The target is an ArsR family transcriptional regulator from Candidatus Lokiarchaeota, or possibly one domain of it. The binder is an antibody Fv.

Target sequence: MVDHAFYLKAVNNPIRREMLRFLNEVEKTSQEDLFEKLKANNILDKEDVFKYNIDYLIQADCVKKIEEDGNKINFKILQAGKVIEKY

Starting binder: VH: QVQLQQSGAELARPGASVKLSCKASGYTFTLVLISWVKQRTGQGLEWIGENAPAIDSAYHNEKFRGKATLTADKSSSTAYVQLSSLTSEDSAVYFCARSDYETYETYWGQGTLVTVSA VL: DVLMTQTPLSLPVSLGDQASISCRSSQSLLDFIGGNDLEWYLQKPGQSPKLLIYKASNRDSGVPDRFSGSGSGTDFTLKISRVEAEDLGVYYCFQDYLLPYTFGGGTKLEIK

A model of the two together, with the target as the first chain:
């Protein structure tokens, strides 16, 4: 179980809240599509900033990383990430 | 009980690199975020970035991109900052710090003095 | 980046005086769960910074009750009701809400 204080720190950030908002809209999306959507909405523009923040949400059990054939990376929203949308 | 032990003072020439360490001791490293802070003599504090060892990732303040590189070794509970292409402006004390997420108890290392001189 | 502006830069006092330090942020520090992500630190010469106040108004463990923090959003204040010699040094505000995290420029509390 993820530590509650870590979870709150993870979701209490504007970049990560926008990541969760987009993932709640589609439930699952590719790494490329999510990154480009965040760039298009002026949320972030650097790949390392994207990786830091999405990894933070994965560690908080809000997002699951799915590696598929051809080394394609997808992200799927988890229940803890869905709960935050109600705030 | 929780301590942050930083590596010793560094004397370096311009253009060199140095790698500073911050070893966490105590019970758990699993949810540790380690901040790095720069302070030039007689000046204020600047936040460099943070190591997130549990996720093998780090955030770099854009001001320090290309100057400071943050890494960590989870197995030894040690965070690192490497300073490259040193100039006199890099002469400073460098602190590492962490805060407990629930209690906000803070732990600061003792600081590492870096001196860059020709 | 969030600009953190502290005033005054230097605050000369006599022991026993009341002291007040202001910190203004260029963006709101009120987070999504209703907390103000603003900290106050004291740094004495030759020492590491020491946390005084977290979440704008909560004293860290062991901090005397003569220290109080207040404010919300963009305007924050640290007050010391009766300055003691142990309180002398440089005070910094710090925000840990919007990346990159930023310090204020500092306020030196010193004897007249």
């Amino acid at each position: 179980m993820v530590d509650h204080a870590f979870y709150l720190k993870a979701v209490n950030n504007p970049i990560r809240r926008e990541m969760l908002r987009f993932l709640n809209e589609v439930e699952k999306t590719s790494q490329e599509d999510l990154f480009e959507k965040l760039k298009a909405n002026n949320i972030l523009d650097k790949e390392d900033v994207f990786k830091y923040n999405i990894d933070y949400l994965i560690q908080a059990d809000c997002v699951k990383k799915i590696e598929e054939d051809g080394n394609k990376i997808n992200f799927k929203i988890l229940q803890a990430g869905k709960v935050i949308e109600k705030y | 009980q929780v301590q942050l032990q930083q590596s010793g003072a560094e004397l370096a020439r311009p253009g060199a690199s140095v790698k500073l360490s911050c070893k966490a001791s105590g019970y758990t490293f699993t949810l540790v975020l380690i901040s790095w802070v720069k302070q030039r003599t007689g000046q204020g504090l600047e936040w460099i970035g943070e190591n997130a060892p549990a996720i093998d990732s780090a955030y770099h303040n854009e001001k320090f991109r290309g100057k400071a590189t943050l890494t960590a070794d989870k197995s030894s509970s040690t965070a690192y900052v490497q300073l490259s292409s040193l100039t006199s402006e890099d002469s400073a004390v460098y602190f590492c710090a962490r805060s407990d997420y629930e209690t906000y108890e803070t732990y600061w290392g003792q600081g590492t003095l870096v001196t860059v001189s020709a | 980046d969030v600009l953190m502006t502290q005033t005054p830069l230097s605050l000369p006092v006599s022991l026993g005086d009341q002291a007040s330090i202001s910190c203004r942020s260029s963006q709101s520090l009120l987070d999504f769960i209703g907390g103000n992500d603003l900290e106050w630190y004291l740094q004495k010469p030759g020492q590491s910074p020491k946390l005084l106040i977290y979440k704008a108004s909560n004293r860290d463990s062991g901090v005397p009750d003569r220290f109080s923090g207040s404010g919300s959003g963009t305007d924050f204040t640290l007050k010391i009701s009766r300055v003691e010699a142990e309180d002398l040094g440089v005070y910094y505000c710090f925000q840990d809400y919007l990346l990159p995290y930023t310090f204020g420029g500092g306020t030196k509390l010193e004897i007249k």

The site combines an N-terminal stretch, Asp3 to Arg17, with a helical face including Tyr52, Asp55, Tyr56 and Gln59. Target residues have no prefix, while H: and L: mark the heavy and light chains, each numbered sequentially. All structures and binding effects here are computed, and none has been measured.

Each trial alters the template, the best design so far.

## Trial 1

L:Phe32 lies against Asn12, Asn13, Pro14 and Arg17, and L:Leu98 against Pro14. What follows from L:p.Phe32Met with L:p.Leu98Ile?

The pair is predicted to be damaging. No reliable binding arrangement emerges; flexible methionine may cover this patch less well than a flat ring.

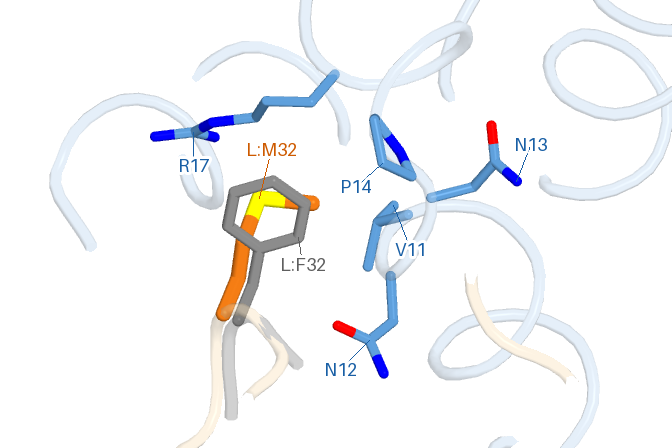
L:p.Phe32Met near Asn12, Pro14 and Arg17, with the old side chain gray, the new one orange and target residues blue. Throughout, dashed lines are the polar contacts of just the one model drawn; the text counts only contacts that most of the models share.

## Trial 2

H:Glu50 hydrogen-bonds to Tyr52, while H:Glu102 touches Ala5 near the like-charged Asp3. How do H:p.Glu50Ile and H:p.Glu102Leu fare?

The calculation strongly disfavors them and cannot place the binder confidently. Losing the Tyr52 bond may outweigh any relief from repulsion.

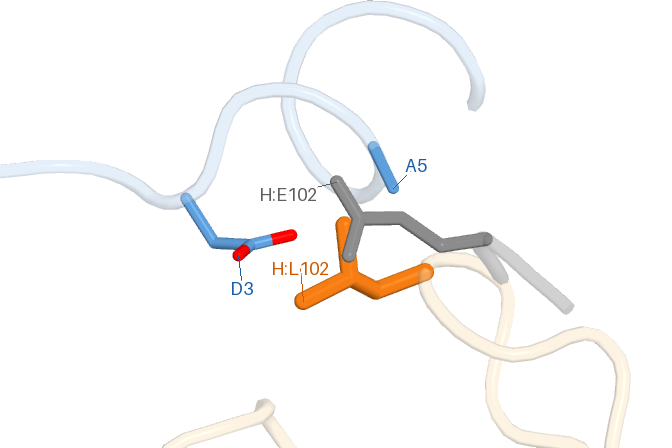
H:p.Glu102Leu beside Asp3 and Ala5.

## Trial 3

H:Tyr59 rests on Val49 and Tyr52, and L:Asp31 hydrogen-bonds to Asn12. What do H:p.Tyr59Leu and L:p.Asp31Tyr do?

They are predicted to be very damaging. The docking becomes uncertain, perhaps because an aromatic contact and a compact polar partner go together.

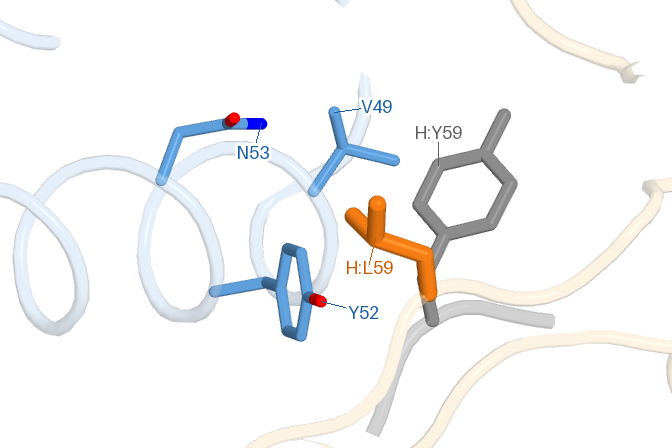
H:p.Tyr59Leu near Val49 and Tyr52, overlaid on the template's pose.

## Trial 4

H:Ile55 contacts Asp55, Tyr56 and Gln59, while L:Ile33 only grazes Asn12. Do H:p.Ile55Leu and L:p.Ile33Leu matter?

The calculation favors them, and this becomes the template. H:Leu55 gives up Tyr56, but L:Leu33 settles against Leu8 and Asn12. Branching farther from the backbone may help it reach the hydrophobic Leu8.

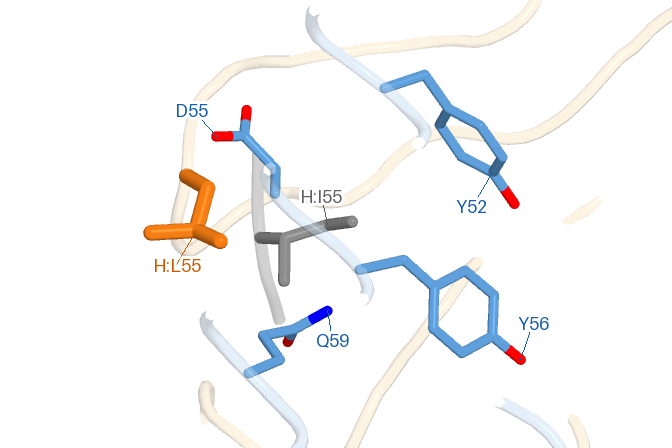
H:p.Ile55Leu among Tyr52, Asp55, Tyr56 and Gln59.

## Trial 5

In this template, H:Leu31 brushes Asp3 and Gln59, and H:Ala54 brushes Gln59. What comes of H:p.Leu31Arg with H:p.Ala54Ile?

The pair is predicted to be advantageous and is carried forward. H:Arg31 hardly engages the target, whereas H:Ile54 meets Asp55, Ile58 and Gln59, its backbone hydrogen-bonding to Asp55. The added buried surface is a plausible reason.

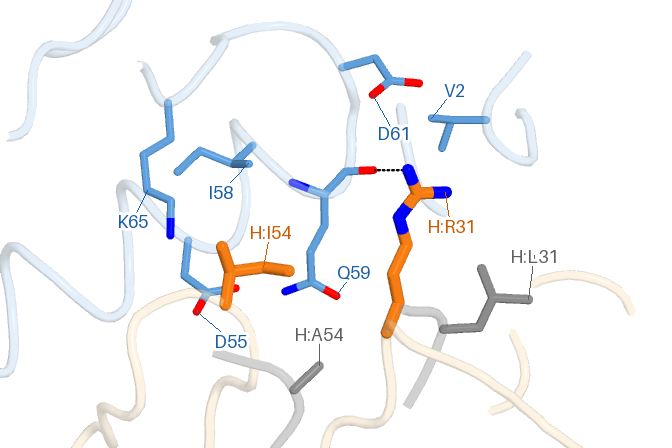
H:p.Ala54Ile and H:p.Leu31Arg with Asp55, Ile58 and Gln59, the old binder overlaid on the new pose.

## Trial 6

L:Leu98 leans on Pro14 and L:Leu99 on Tyr52. How does the template respond to L:p.Leu98Pro and L:p.Leu99Val?

This variant is disfavored by the calculation. Proline only skims Asn13 and Pro14, and valine skims Asn53, suggesting that shorter side chains leave gaps in this arrangement.

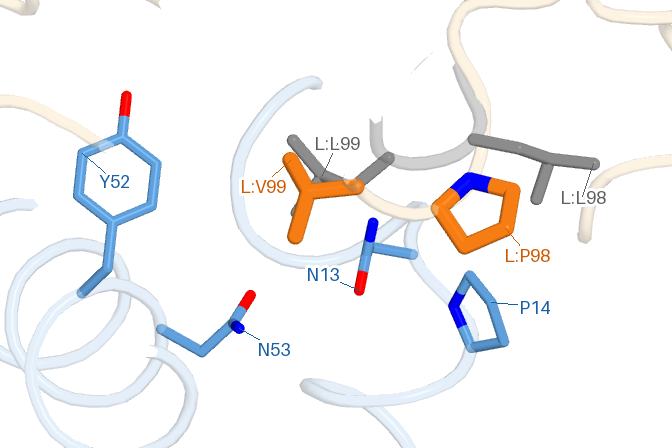
L:p.Leu98Pro and L:p.Leu99Val near Pro14, Tyr52 and Asn53.

## Trial 7

H:Ala52 touches Tyr52 and Asp55, H:Ile54 touches Asp55, Ile58 and Gln59, and H:Leu55 now touches Lys51 and Ile58. What happens with H:p.Ala52Lys, H:p.Ile54Lys and H:p.Leu55Asp?

The trio is predicted to be damaging. H:Lys52 hydrogen-bonds to the Tyr52 backbone and H:Asp55 to Gln59, but H:Lys54 makes little contact. Lost hydrophobic packing and repulsion between H:Asp55 and the target's Asp55 probably outweigh those bonds.

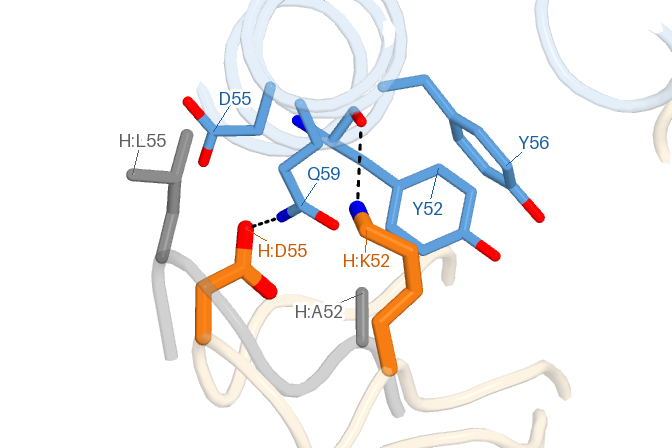
H:p.Leu55Asp and H:p.Ala52Lys near Tyr52, Asp55 and Gln59, the old binder overlaid on the new pose.

## Trial 8

H:Glu50 now hydrogen-bonds to both Tyr52 and Tyr56, and H:Ile54 lies along Asp55, Ile58 and Gln59. What is the effect of H:p.Glu50Tyr with H:p.Ile54Ser?

It is predicted to be severely damaging, leaving no trustworthy complex. Both replacements of H:Glu50 have fared badly, hinting that its carboxylate matters, though neither came alone.

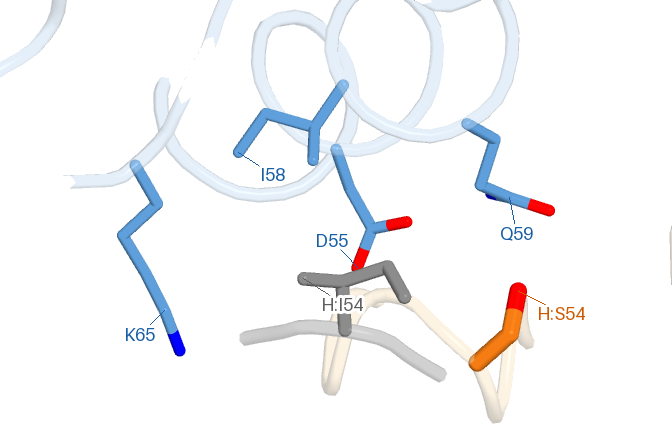
H:p.Ile54Ser near Asp55, Ile58 and Gln59, overlaid on the template's pose.

## Trial 9

H:Arg31 grazes Gln59, while L:Tyr97 covers Pro14 and makes a backbone hydrogen bond with Asn13. Where do H:p.Arg31Leu and L:p.Tyr97Asn lead?

The calculation strongly disfavors them, and the binder's position is unresolved. Earlier templates docked with H:Leu31, so suspicion falls on losing the ring against Pro14.

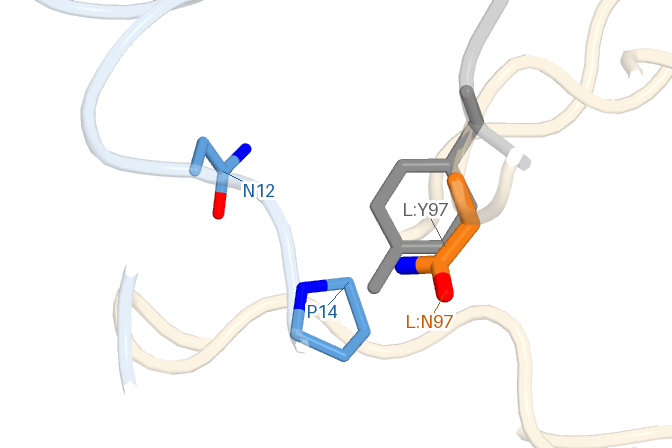
L:p.Tyr97Asn beside Asn12 and Pro14.

## Trial 10

H:Tyr101 contacts Ala5, Phe6 and Lys9, and L:Leu98 contacts Pro14. What about H:p.Tyr101Leu with L:p.Leu98Ile?

These are predicted to be tolerated, and the template stays. H:Leu101 keeps all three neighbors, while L:Ile98 loosens on Pro14. A new salt bridge from H:Arg31 to Asp3 may offset L:Leu99 leaving Tyr52. In hindsight, L:p.Phe32Met looks the likelier cause in trial 1.

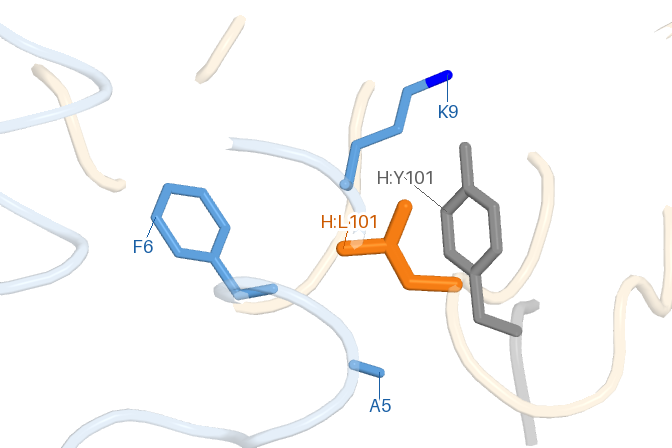
H:p.Tyr101Leu with Ala5, Phe6 and Lys9, the old binder overlaid on the new pose.

## Trial 11

H:Leu33 sits against Phe6 and Tyr56, H:Tyr101 against Ala5, Phe6 and Lys9, and L:Leu99 against Tyr52. How do H:p.Leu33Asp, H:p.Tyr101Phe and L:p.Leu99Pro work out?

The combination is predicted to be advantageous and becomes the template. The binder shifts, and H:Asp33 forms a salt bridge with Lys9 and a hydrogen bond with Tyr56. H:Phe101 meets Leu8, Lys9 and Asn12, while L:Pro99 just reaches Asn13.

H:Glu50 also pairs with Lys9, H:Arg31 pairs with Asp3, and H:Glu102 escapes Asp3's repulsion, although L:Tyr97 loses its backbone bond. Better charge matching probably contributes, but no single change can be credited.

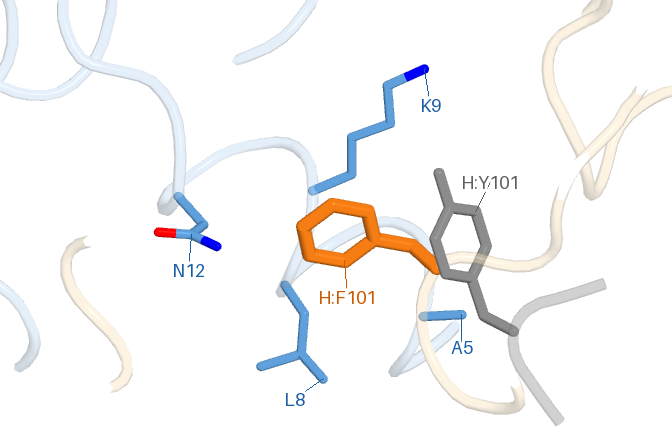
H:p.Tyr101Phe with Leu8, Lys9 and Asn12, the old binder overlaid on the new pose.

## Trial 12

L:Phe32 spans Asn12, Asn13, Pro14 and Arg17, while L:Tyr101 lightly touches Lys9 and Asn13. What results from L:p.Phe32Asp and L:p.Tyr101Arg?

The calculation disfavors them. L:Asp32 forms a salt bridge with Arg17 but abandons the ring's other contacts, and L:Arg101 brings positive charge near Lys9. Either could explain the loss.

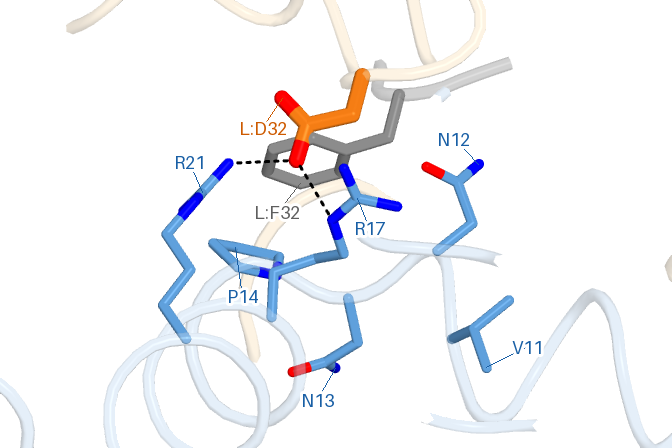
L:p.Phe32Asp near Asn12, Pro14 and Arg17.

## Trial 13

H:Asp33 bonds with Lys9 and Tyr56, and H:Leu55 lies across Tyr52, Asp55, Tyr56 and Gln59. How are H:p.Asp33Trp and H:p.Leu55Met received?

They are predicted to be highly damaging. Tryptophan contacts Phe6 and Tyr56, and methionine keeps only Asp55. Lys9 loses its salt bridges to both H:Asp33 and H:Glu50, which added bulk seems unable to replace.

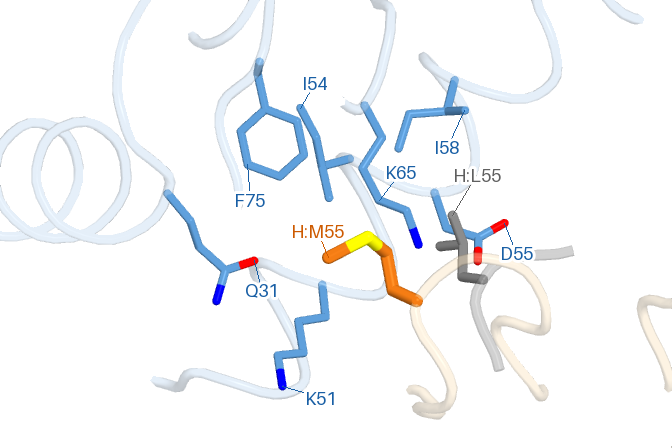
H:p.Leu55Met near Lys51, Asp55 and Ile58, the old binder overlaid on the new pose.

## Trial 14

H:Tyr59 touches Val49 and Tyr52, H:Phe101 touches Leu8, Lys9 and Asn12, and L:Asp31 hydrogen-bonds to Asn12. What do H:p.Tyr59Lys, H:p.Phe101Tyr and L:p.Asp31Asn bring?

The set is disfavored by the calculation. H:Tyr101 gains a hydrogen bond to Asn12, but L:Asn31 loses one. H:Lys59 misses Val49 and L:Leu33 leaves Leu8, so thinner packing may be responsible.

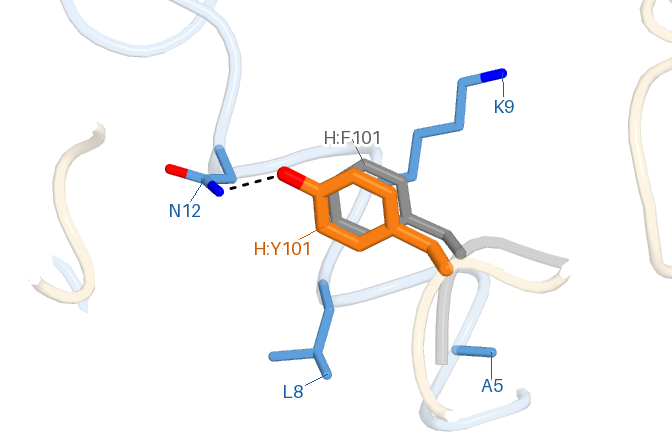
H:p.Phe101Tyr beside Leu8, Lys9 and Asn12.

## Trial 15

H:Leu55 contacts Tyr52, Asp55, Tyr56 and Gln59, while H:Ser99 has no stable target partner. Do H:p.Leu55Ile and H:p.Ser99Thr make a difference?

They are predicted to be tolerated, without displacing the template. Isoleucine keeps the same neighbors and threonine stays uninvolved. Some contacts elsewhere disappear, including the H:Glu50 bridge to Lys9; why this costs so little is unclear.

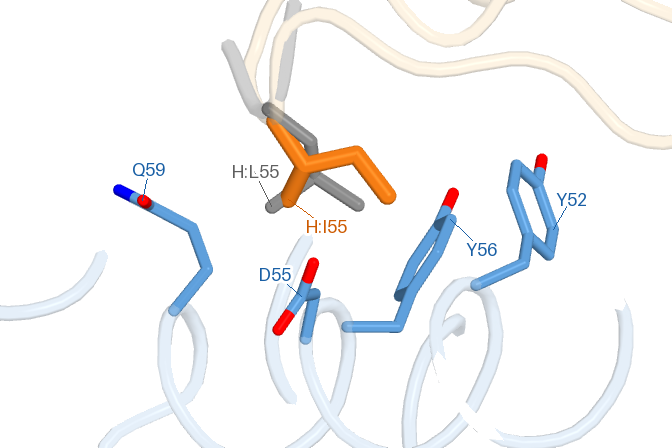
H:p.Leu55Ile among Tyr52, Asp55, Tyr56 and Gln59.

## Trial 16

H:Ala52 adjoins Tyr52, L:Phe32 covers Asn12, Asn13, Pro14 and Arg17, and L:Asp37 grazes Asn12. What follows H:p.Ala52Tyr, L:p.Phe32Asp and L:p.Asp37Thr?

The calculation strongly disfavors this trio. L:Asp32 again pairs with Arg17 while giving up Asn13 and Pro14, and L:Thr37 finds no steady partner. H:Tyr52 reaches the target's Tyr52 and Tyr56, but may crowd H:Glu50, which no longer rests against Tyr52.

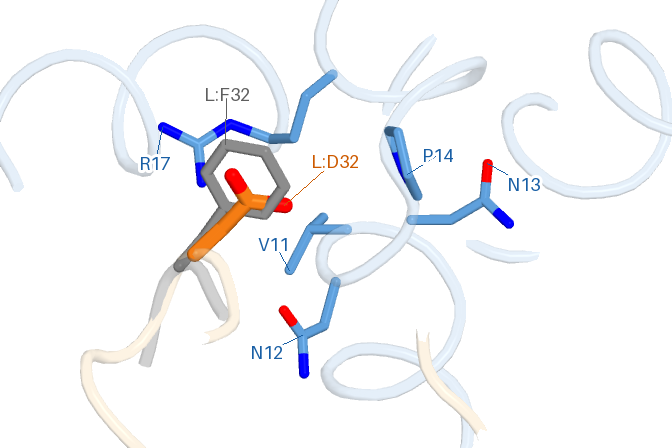
L:p.Phe32Asp with Asn12, Asn13, Pro14 and Arg17.

## Trial 17

H:Ile54 now touches Phe6 and Gln59, H:Tyr59 touches Val49 and Tyr52, and L:Leu98 touches Pro14. How do H:p.Ile54Thr, H:p.Tyr59Phe and L:p.Leu98Phe compare?

They are predicted to be tolerated, and the template is retained. Threonine keeps Phe6 but loses Gln59, and both phenylalanines keep their predecessors' partners, suggesting that the H:Tyr59 hydroxyl is dispensable. Light-chain contacts gained and lost around Leu8 to Pro14 may roughly cancel.

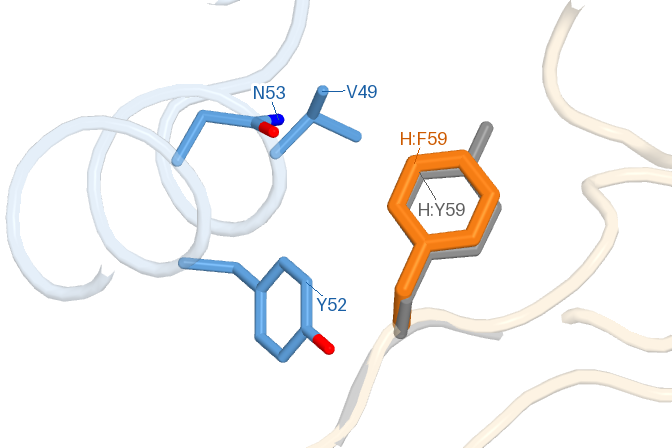
H:p.Tyr59Phe beside Val49 and Tyr52.

## What this target wants

The best design is the template from trial 11, which also carries the changes from trials 4 and 5. The calculation favors it greatly over the start and models its interface confidently.

Final binder: VH: QVQLQQSGAELARPGASVKLSCKASGYTFTRVDISWVKQRTGQGLEWIGENAPILDSAYHNEKFRGKATLTADKSSSTAYVQLSSLTSEDSAVYFCARSDFETYETYWGQGTLVTVSA VL: DVLMTQTPLSLPVSLGDQASISCRSSQSLLDFLGGNDLEWYLQKPGQSPKLLIYKASNRDSGVPDRFSGSGSGTDFTLKISRVEAEDLGVYYCFQDYLPPYTFGGGTKLEIK

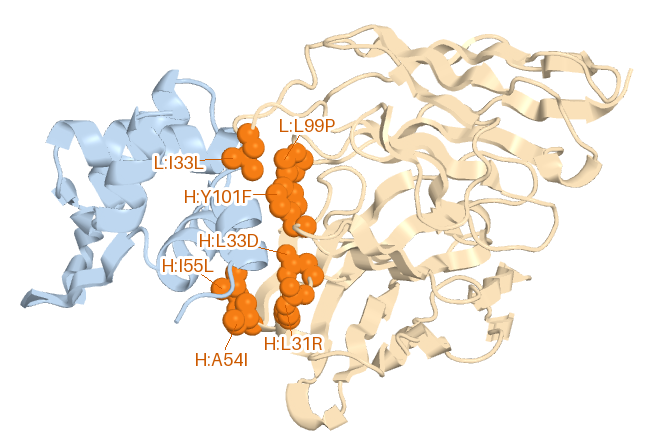
The final complex, with the target pale blue, the binder pale orange and side chains that differ from the start as orange spheres.

Because changes always came in groups, individual preferences remain inferences. The predictions favor acidic H:Asp33 and H:Glu50 at the center, pairing with Lys9 and hydrogen-bonding to Tyr56 and Tyr52 respectively. At the edges, H:Arg31 meets Asp3 and the unchanged H:Arg65 meets Asp48.

Around these charges, they favor mostly hydrophobic cover: leucine or isoleucine at H:55, a side chain such as isoleucine at H:54, an aromatic ring at H:59, and H:Phe101 and L:Leu33 against Leu8. The stretch from Asn12 to Arg17 appears to suit L:Asp31 for hydrogen bonding and the rings of L:Phe32 and L:Tyr97, with more latitude at L:98.

The predictions discourage replacing the central acids with bulky uncharged residues, enlarging H:Ala52, placing like charges beside Lys9 or Asp55, and trading the broad contact of L:Phe32 for a single salt bridge.